# Antibody variants against a bacterial acyl carrier protein

The target was a bacterial acyl carrier protein: MAVTKDEVFKKVQAALVDALGVDEEEVTPEATMVGDLGAESIDFLDIVFKLEKGFGIEIPRKELAPEDILTNAEYVKDGKVTPAGITELKKRMPFVNFTKFEANPNVREFSNLLTVGDLCRYVEGKVGAV

The starting antibody Fv, numbered sequentially along each chain, was: VH: QVQLQESGPGLVKPSETLSLTCTVSGFPVSRFSWHWVRQAPGKGLEWLGVILYDGRTFYNTPFTSRLTISVDTSKNQFSLKLSSVTAADTAVYYCARMGGGDRDHWGQGTLVTVSS VL: EIVLTQSPDFQSVTPKEKVTITCRASQSVIQYLHWYQQKPDQSPKLLIKHISQLQSGIPSRFSGSGSGTDFTLTINSLEAEDAATYYCQQGNEYPLTFGQGTKLEIK

Predicted complex (target, then binder):
Amino acid sequence: MAVTKDEVFKKVQAALVDALGVDEEEVTPEATMVGDLGAESIDFLDIVFKLEKGFGIEIPRKELAPEDILTNAEYVKDGKVTPAGITELKKRMPFVNFTKFEANPNVREFSNLLTVGDLCRYVEGKVGAV
Amino acid sequence: QVQLQESGPGLVKPSETLSLTCTVSGFPVSRFSWHWVRQAPGKGLEWLGVILYDGRTFYNTPFTSRLTISVDTSKNQFSLKLSSVTAADTAVYYCARMGGGDRDHWGQGTLVTVSS
Amino acid sequence: EIVLTQSPDFQSVTPKEKVTITCRASQSVIQYLHWYQQKPDQSPKLLIKHISQLQSGIPSRFSGSGSGTDFTLTINSLEAEDAATYYCQQGNEYPLTFGQGTKLEIK
């Protein structure tokens, strides 16, 4: 039985309510994971664990939390992601829209990048949701 | 209106087990994660550990052999046990929900003195 | 384990002056750097989340900046009620860690 996009959203929402202590109504497709919902790096480990178990998939950490890029001196200089770093982020995270981040590639703006909707699209791709 | 309140003995003898309970109101302890932080007199904040909603725990390295954090969902409480205490464990102990914005809540703290 | 080193440990300041407190991490914490204020005999209070996100009810004279390993808390016009100890805290990895604290006093 194929997983629907609505089932993906409901399971992602439930995982975020549990892991972040947010209300269901705060979990909208437009909500940013870090800026709006307050996710920490450690919360992503918990969220990934729940999603892997809930959907029976594997979620490589680097695909949602690109710490290796954001801590690499080749890709980050003076608090800004370099053009090479942007290229690597786009390869790693094709489900995310980087247009706004490219205009102001400060690492601190990374918090406005990943949304609940982006996470849902990632999971949809992994499970082949219809 | 999430509130956290520490309770437990204020005096513990050396080598015994320090035991504290945090009573949570306004939010179910079975969700999110719950922390213990302490502060020795005149010193900085020291993170002790966390228990997640699913029972997983993470402890600060010096405490891995002595610290147990647990949850009682029926009482909406979480607890700390620290075994084999010494005078160095004298501190104000805080329970906390450490989240961004309106989700960051701390108890008022309770002083525990380790003394003969 | 990520060590956070604050500077200075202590500062005596005149009201209305600008105060700068720094926090240096032993390795990158990306944006997961937070600032707490603790007044005597009180619990810590979250001021700033994720480097620069000012929390509700915190005066606009507080601001945060930095990235990676070097972070700054700024109080642009110090008020008497800002006398407190300030801690940075990282949420990038377990164990969670705090800086050693910076105590501000009013001259």
């Amino acid at each position: 039985m194929a997983v629907t996009k609505d089932e993906v959203f409901k399971k992602v929402q439930a995982a975020l309510v549990d892991a972040l202590g947010v209300d269901e109504e705060e979990v909208t497709p437009e909500a940013t994971m870090v800026g709006d919902l307050g996710a920490e790096s450690i919360d992503f480990l918990d969220i990934v664990f729940k999603l892997e178990k809930g959907f029976g998939i594997e979620i490589p950490r680097k695909e949602l939390a690109p710490e290796d890029i954001l801590t690499n001196a080749e890709y980050v200089k003076d608090g800004k992601v370099t053009p090479a770093g942007i290229t690597e982020l786009k390869k790693r995270m094709p489900f995310v829209n980087f247009t706004k981040f490219e205009a102001n590639p400060n690492v601190r703006e990374f918090s406005n990048l990943l949304t609940v909707g982006d996470l849902c699209r990632y999971v949809e791709g992994k499970v082949g949701a219809v | 209106q999430v509130q956290l309140q520490e309770s437990g003995p204020g005096l513990v003898k050396p080598s015994e087990t320090l035991s504290l309970t945090c009573t949570v109101s306004g939010f179910p302890v079975s969700r999110f994660s719950w922390h213990w932080v302490r502060q020795a007199p005149g010193k900085g904040l020291e993170w002790l550990g966390v228990i997640l909603y699913d029972g997983r725990t993470f402890y600060n390295t010096p405490f891995t052999s002595r610290l147990t954090i647990s949850v009682d969902t029926s009482k909406n409480q979480f607890s700390l046990k620290l075994s084999s205490v010494t005078a160095a464990d004298t501190a104000v102990y805080y329970c906390a929900r450490m989240g961004g914005g309106d989700r960051d809540h701390w108890g008022q703290g309770t002083l525990v003195t380790v003394s003969s | 384990e990520i060590v956070l080193t604050q500077s200075p440990d202590f500062q005596s300041v005149t009201p209305k002056e600008k105060v700068t407190i720094t926090c240096r991490a032993s390795q990158s914490v990306i944006q997961y750097l937070h600032w707490y204020q603790q007044k005597p005999d009180q619990s810590p209070k979250l001021l700033i989340k994720h480097i620069s996100q000012l929390q509700s009810g915190i005066p606009s004279r507080f601001s945060g900046s930095g990235s990676g390993t070097d972070f700054t808390l700024t109080i642009n016009s110090l008020e008497a009620e800002d006398a407190a100890t300030y801690y940075c805290q990282q949420g990038n990895e377990y164990p969670l860690t705090f800086g050693q604290g910076t105590k501000l006093e009013i001259k």

All structures and outcomes here came from a predictive model rather than experiments, so real binding may differ.

Candidate 1. Heavy-chain aspartate 54 to serine was predicted to be beneficial and was kept. The aspartate had sat close to the target's Asp46, whereas serine rested against target Phe49. Relief of the repulsion between two negative charges probably outweighed the loss of a salt bridge from heavy-chain Arg56 to target Asp46.

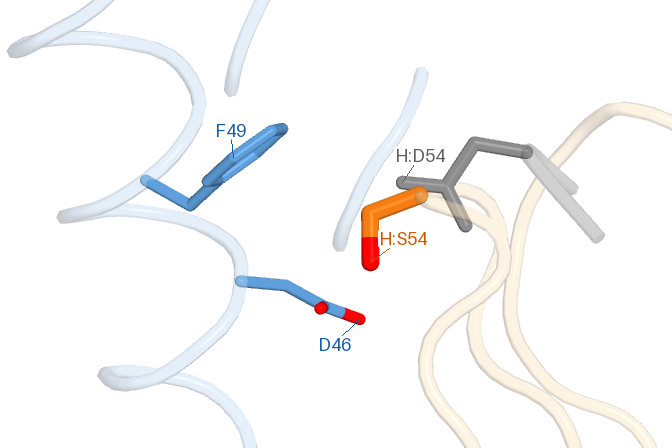
Heavy-chain aspartate 54 to serine beside target Asp46 and Phe49, with the old side chain gray, the new one orange and target residues blue. These views use one predicted model apiece and draw its polar contacts as dashes; the discussion ignores those that don't recur across predictions.

Candidate 2. Three light-chain mutations, tyrosine 32 to methionine, histidine 34 to lysine and asparagine 92 to tyrosine, gave a large predicted loss against the best design so far and were dropped. The original residues had held target Glu40 and Ser41 through packing and hydrogen bonds. The variant could not be placed reliably on the target, and no single mutation could be blamed.

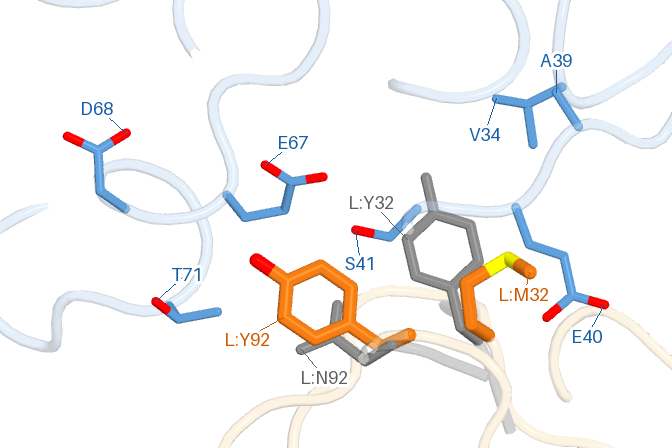
Light-chain tyrosine 32 to methionine and asparagine 92 to tyrosine, overlaid on the earlier design's pose near target Glu40, Ser41 and Glu67.

Candidate 3. Light-chain glutamine 31 to tyrosine had a positive predicted effect and was carried forward. Glutamine had only grazed target Val34, Val107 and Ser111, while tyrosine settled against these and Phe110. Its broad ring likely covered this mostly hydrophobic patch better than a flexible, polar side chain could.

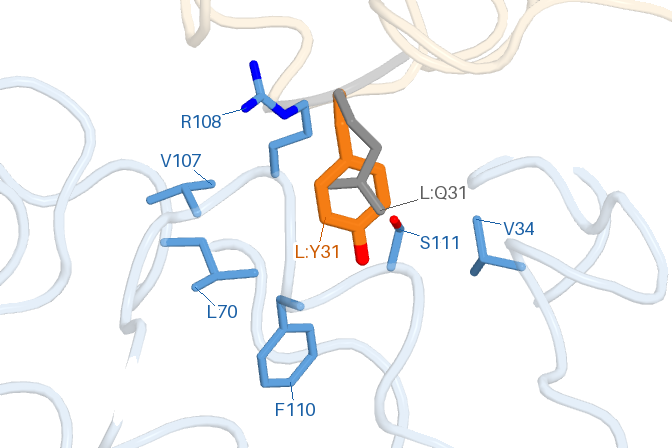
Light-chain glutamine 31 to tyrosine, with target Val34, Val107, Phe110 and Ser111.

Candidate 4. With heavy-chain arginine 103 changed to tyrosine, the antibody was expected to be a much weaker binder, so arginine stayed. This CDR-H3 residue had formed a salt bridge with the target's Glu26, lain against its Val22 and hydrogen-bonded to its Leu37 backbone. The variant had no dependable pose, but losing the positive charge opposite Glu26 was a plausible cause.

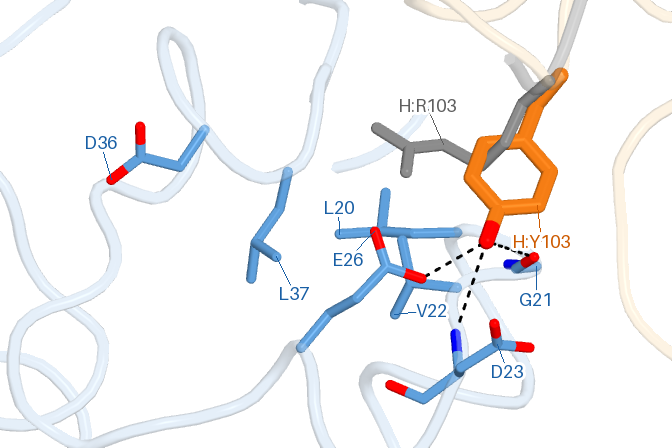
Heavy-chain arginine 103 to tyrosine, with target Val22, Glu26 and Leu37.

Candidate 5. Heavy-chain phenylalanine 32 to tryptophan was predicted to be strongly deleterious and was discarded. Phenylalanine had lain along target Ala19, Leu20 and Gly21, with a backbone-to-backbone hydrogen bond to Asp18. Tryptophan kept only the Gly21 contact, and heavy-chain Arg103 lost its salt bridge. The larger ring may have pushed the surfaces apart.

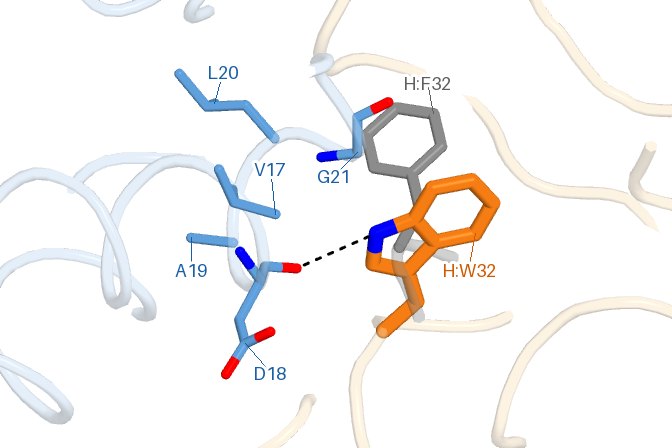
Heavy-chain phenylalanine 32 to tryptophan, with target Val17 through Gly21.

Candidate 6. Light-chain asparagine 92 to leucine was predicted to be neutral and was not kept. The hydrogen bond to target Ser41 used the antibody's backbone and survived the swap. Leucine added contact with target Glu67, while heavy-chain contacts shifted both ways for no net benefit.

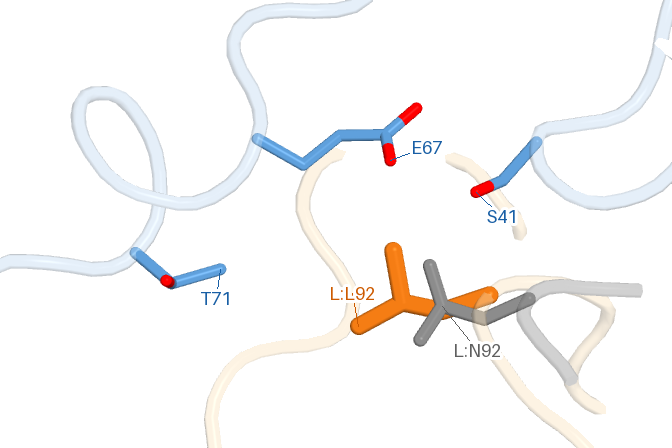
Light-chain asparagine 92 to leucine, with target Ser41 and Glu67.

Candidate 7. Heavy-chain tyrosine 53 to serine brought a predicted gain and joined the best design so far. Tyrosine had pressed against target Asp18, Ala19, Asp46 and Lys50, hydrogen-bonding to Asp46. Serine bonded to Asp46, Lys50 and the Asp18 backbone, and heavy-chain Ser54 now bonded to Asp46 too. A small residue apparently let CDR-H2 fit this charged surface more closely.

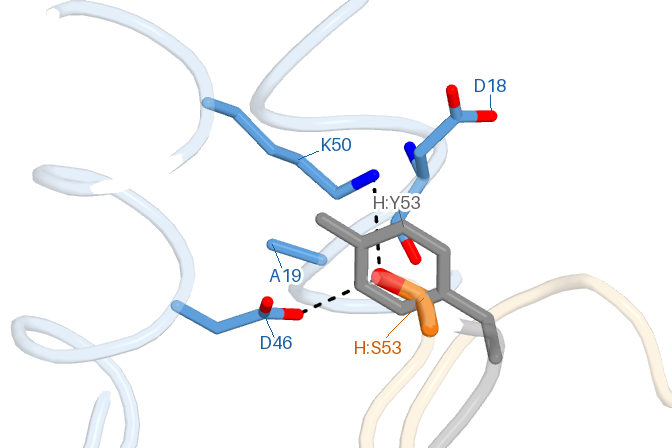
Heavy-chain tyrosine 53 to serine, with target Asp18, Asp46 and Lys50.

Candidate 8. For light-chain isoleucine 51 to glutamine, the predicted effect was negligible, and isoleucine remained. Both leaned on target Arg108, suggesting that this contact did not require a hydrophobic residue. Light-chain His50 lost its hydrogen bond to target Glu40 at no evident cost.

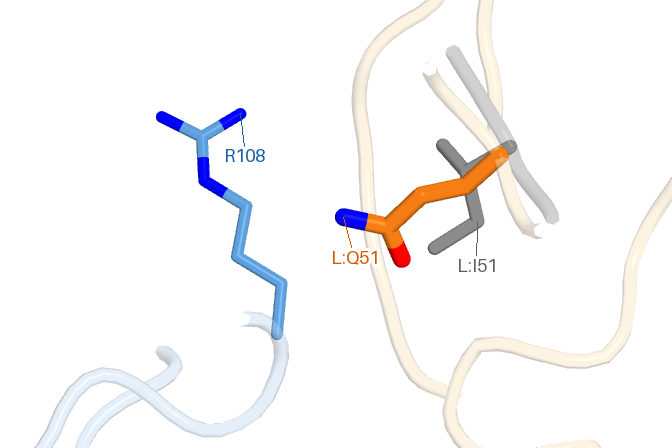
Light-chain isoleucine 51 to glutamine, with target Arg108.

Candidate 9. Heavy-chain serine 53 to arginine had a strongly negative predicted effect and was rejected. No trustworthy pose emerged to show what became of serine's hydrogen bonds. Although target Asp18 and Asp46 offered opposite charges, arginine was probably too long for the site and may have been repelled by target Lys50.

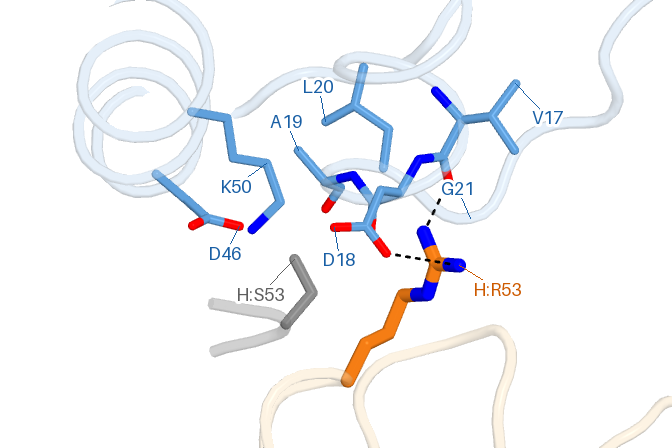
Heavy-chain serine 53 to arginine, with target Asp18, Asp46 and Lys50.

Candidate 10. Heavy-chain serine 53 to alanine came with light-chain glycine 91 to serine and tyrosine 94 to asparagine. The set was predicted to be neutral and was left behind. Alanine gave up serine's hydrogen bonds and Asn94 largely withdrew from target Ile42, but Ser91 gained a bond to target Glu40. These changes may have cancelled out, or smallness may have mattered most at heavy-chain position 53.

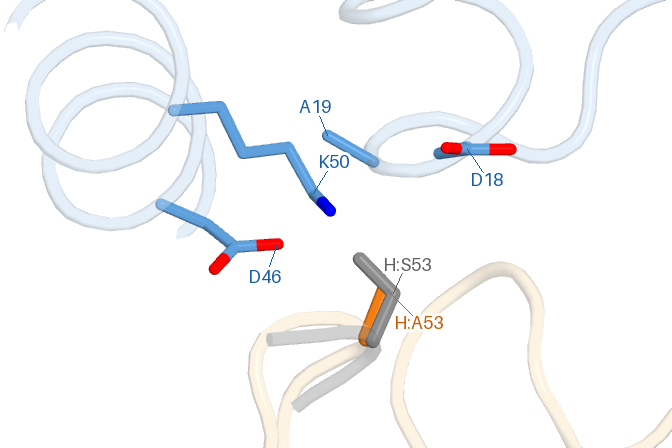
Heavy-chain serine 53 to alanine, with target Asp18, Asp46 and Lys50.

Candidate 11. Light-chain tyrosine 32 to histidine left predicted binding about the same, so tyrosine stayed. Both rings sat against target Glu40 and Ser41, and histidine added hydrogen bonds to each. Such bonds replace ones made with water, which may explain the lack of benefit.

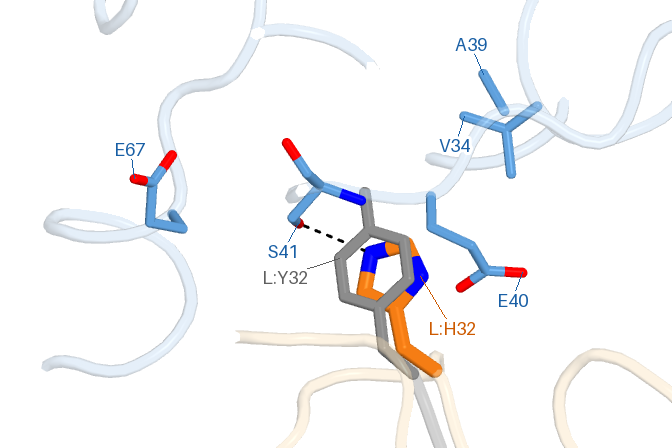
Light-chain tyrosine 32 to histidine, with target Glu40 and Ser41.

Candidate 12. Light-chain glutamate 93 to arginine gave neither a predicted gain nor a loss and was not adopted. Each side chain merely brushed target Ile42, so the reversed charge presumably had no partner to act on.

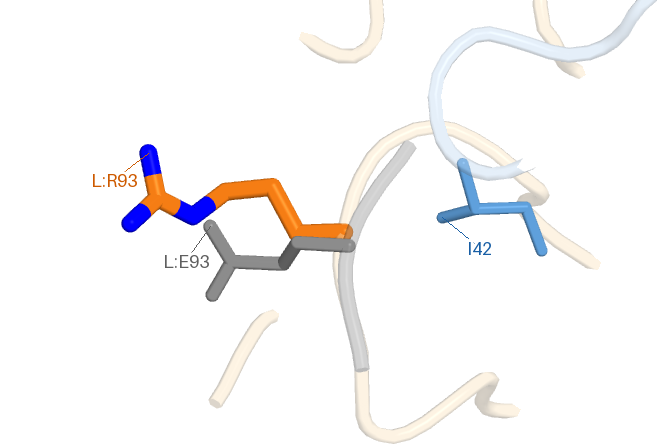
Light-chain glutamate 93 to arginine, with target Ile42.

Candidate 13. Heavy-chain phenylalanine 32 to glycine was expected to make a stronger binder and became the best design so far. Glycine gave up the ring's packing but preserved the backbone bond to target Asp18. New hydrogen bonds linked heavy-chain Arg97 and light-chain Gly91 to the backbones of target Gly21 and Ser41, respectively. Together with the tryptophan result, this suggested that bulk here obstructed a close fit.

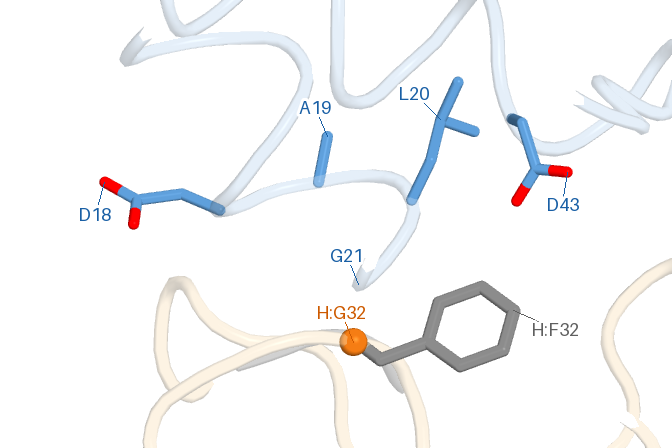
Heavy-chain phenylalanine 32 to glycine, with target Asp18 through Gly21.

Candidate 14. Light-chain lysine 49 to glycine, glutamate 93 to aspartate and leucine 96 to valine were together predicted to be neutral and were set aside. None of the new residues touched the target consistently, so Lys49's salt bridge to target Glu40 and Leu96's contact with target Ile42 disappeared. The contacts did not explain why this was tolerated.

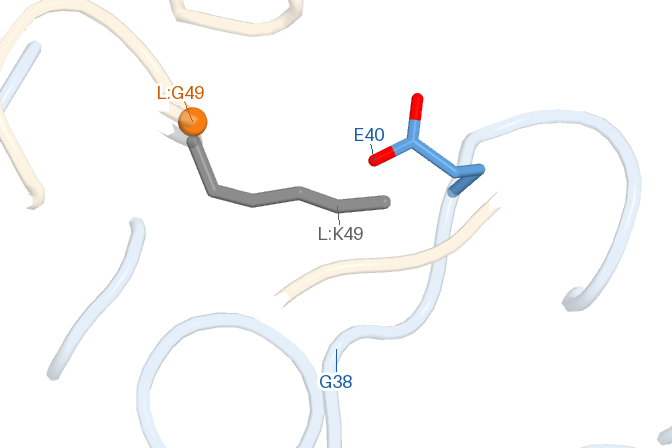
Light-chain lysine 49 to glycine, with target Gly38 and Glu40.

Candidate 15. Heavy-chain proline 28 to serine and arginine 56 to phenylalanine were combined with light-chain tyrosine 94 to leucine. The predicted effect was positive, and all three were kept. Phe56 lay against target Phe49, which arginine had scarcely reached, while position 28 still made no lasting contact. Leu94 retained tyrosine's contact with target Ile42, where heavy-chain Leu52 and Phe58 joined in and light-chain Leu96 fell away. Better hydrophobic packing was a likely reason, though no mutation could be credited alone.

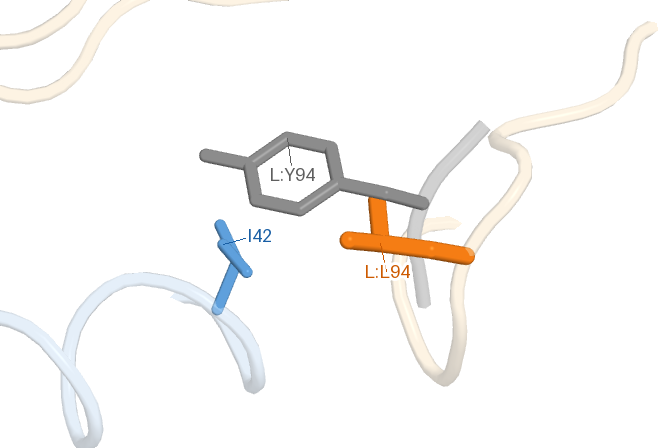
Light-chain tyrosine 94 to leucine, with target Ile42.

Candidate 16. Heavy-chain phenylalanine 27 to glutamate had no appreciable predicted effect, and phenylalanine was retained. Glutamate lost most of the ring's contact with target Gly21, but heavy-chain Arg97 came to rest against that residue, perhaps compensating.

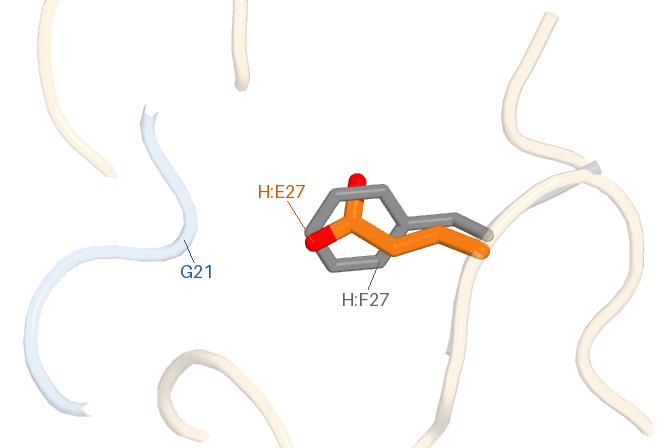
Heavy-chain phenylalanine 27 to glutamate, with target Gly21.

Candidate 15 was the best overall and was expected to be a far stronger binder than the start. It carried heavy-chain Ser28, Gly32, Ser53, Ser54 and Phe56, with light-chain Tyr31 and Leu94.

Its sequence was: VH: QVQLQESGPGLVKPSETLSLTCTVSGFSVSRGSWHWVRQAPGKGLEWLGVILSSGFTFYNTPFTSRLTISVDTSKNQFSLKLSSVTAADTAVYYCARMGGGDRDHWGQGTLVTVSS VL: EIVLTQSPDFQSVTPKEKVTITCRASQSVIYYLHWYQQKPDQSPKLLIKHISQLQSGIPSRFSGSGSGTDFTLTINSLEAEDAATYYCQQGNELPLTFGQGTKLEIK

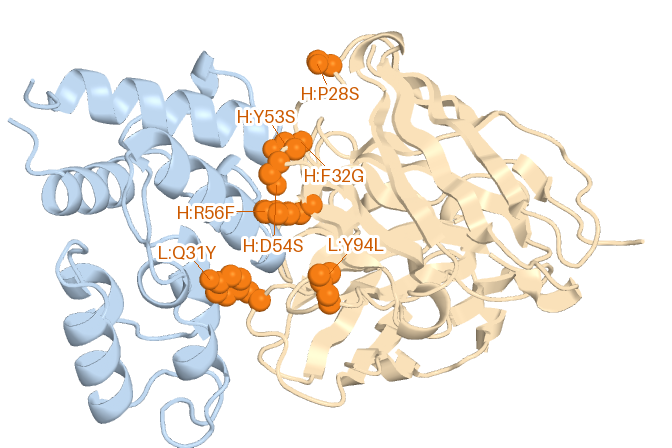
The final complex, with the target pale blue, the antibody pale orange and side chains that differ from the start as orange spheres.

Against this target, the predictions favored small, uncharged residues at heavy-chain positions 32, 53 and 54, facing target Asp18, Asp46 and Lys50, and a positive heavy-chain Arg103 opposite target Glu26. They also favored an aromatic ring at light-chain position 31, covering target Val34, Val107 and Phe110. Hydrophobic residues at heavy-chain 56 and light-chain 94 appeared to suit target Phe49 and Ile42, though that evidence came from combined mutations.

The changes to avoid were bulk at heavy-chain 32 or 53, negative charge at heavy-chain 54, tyrosine in place of heavy-chain Arg103, and the joint replacement of light-chain Tyr32, His34 and Asn92 around target Glu40 and Ser41.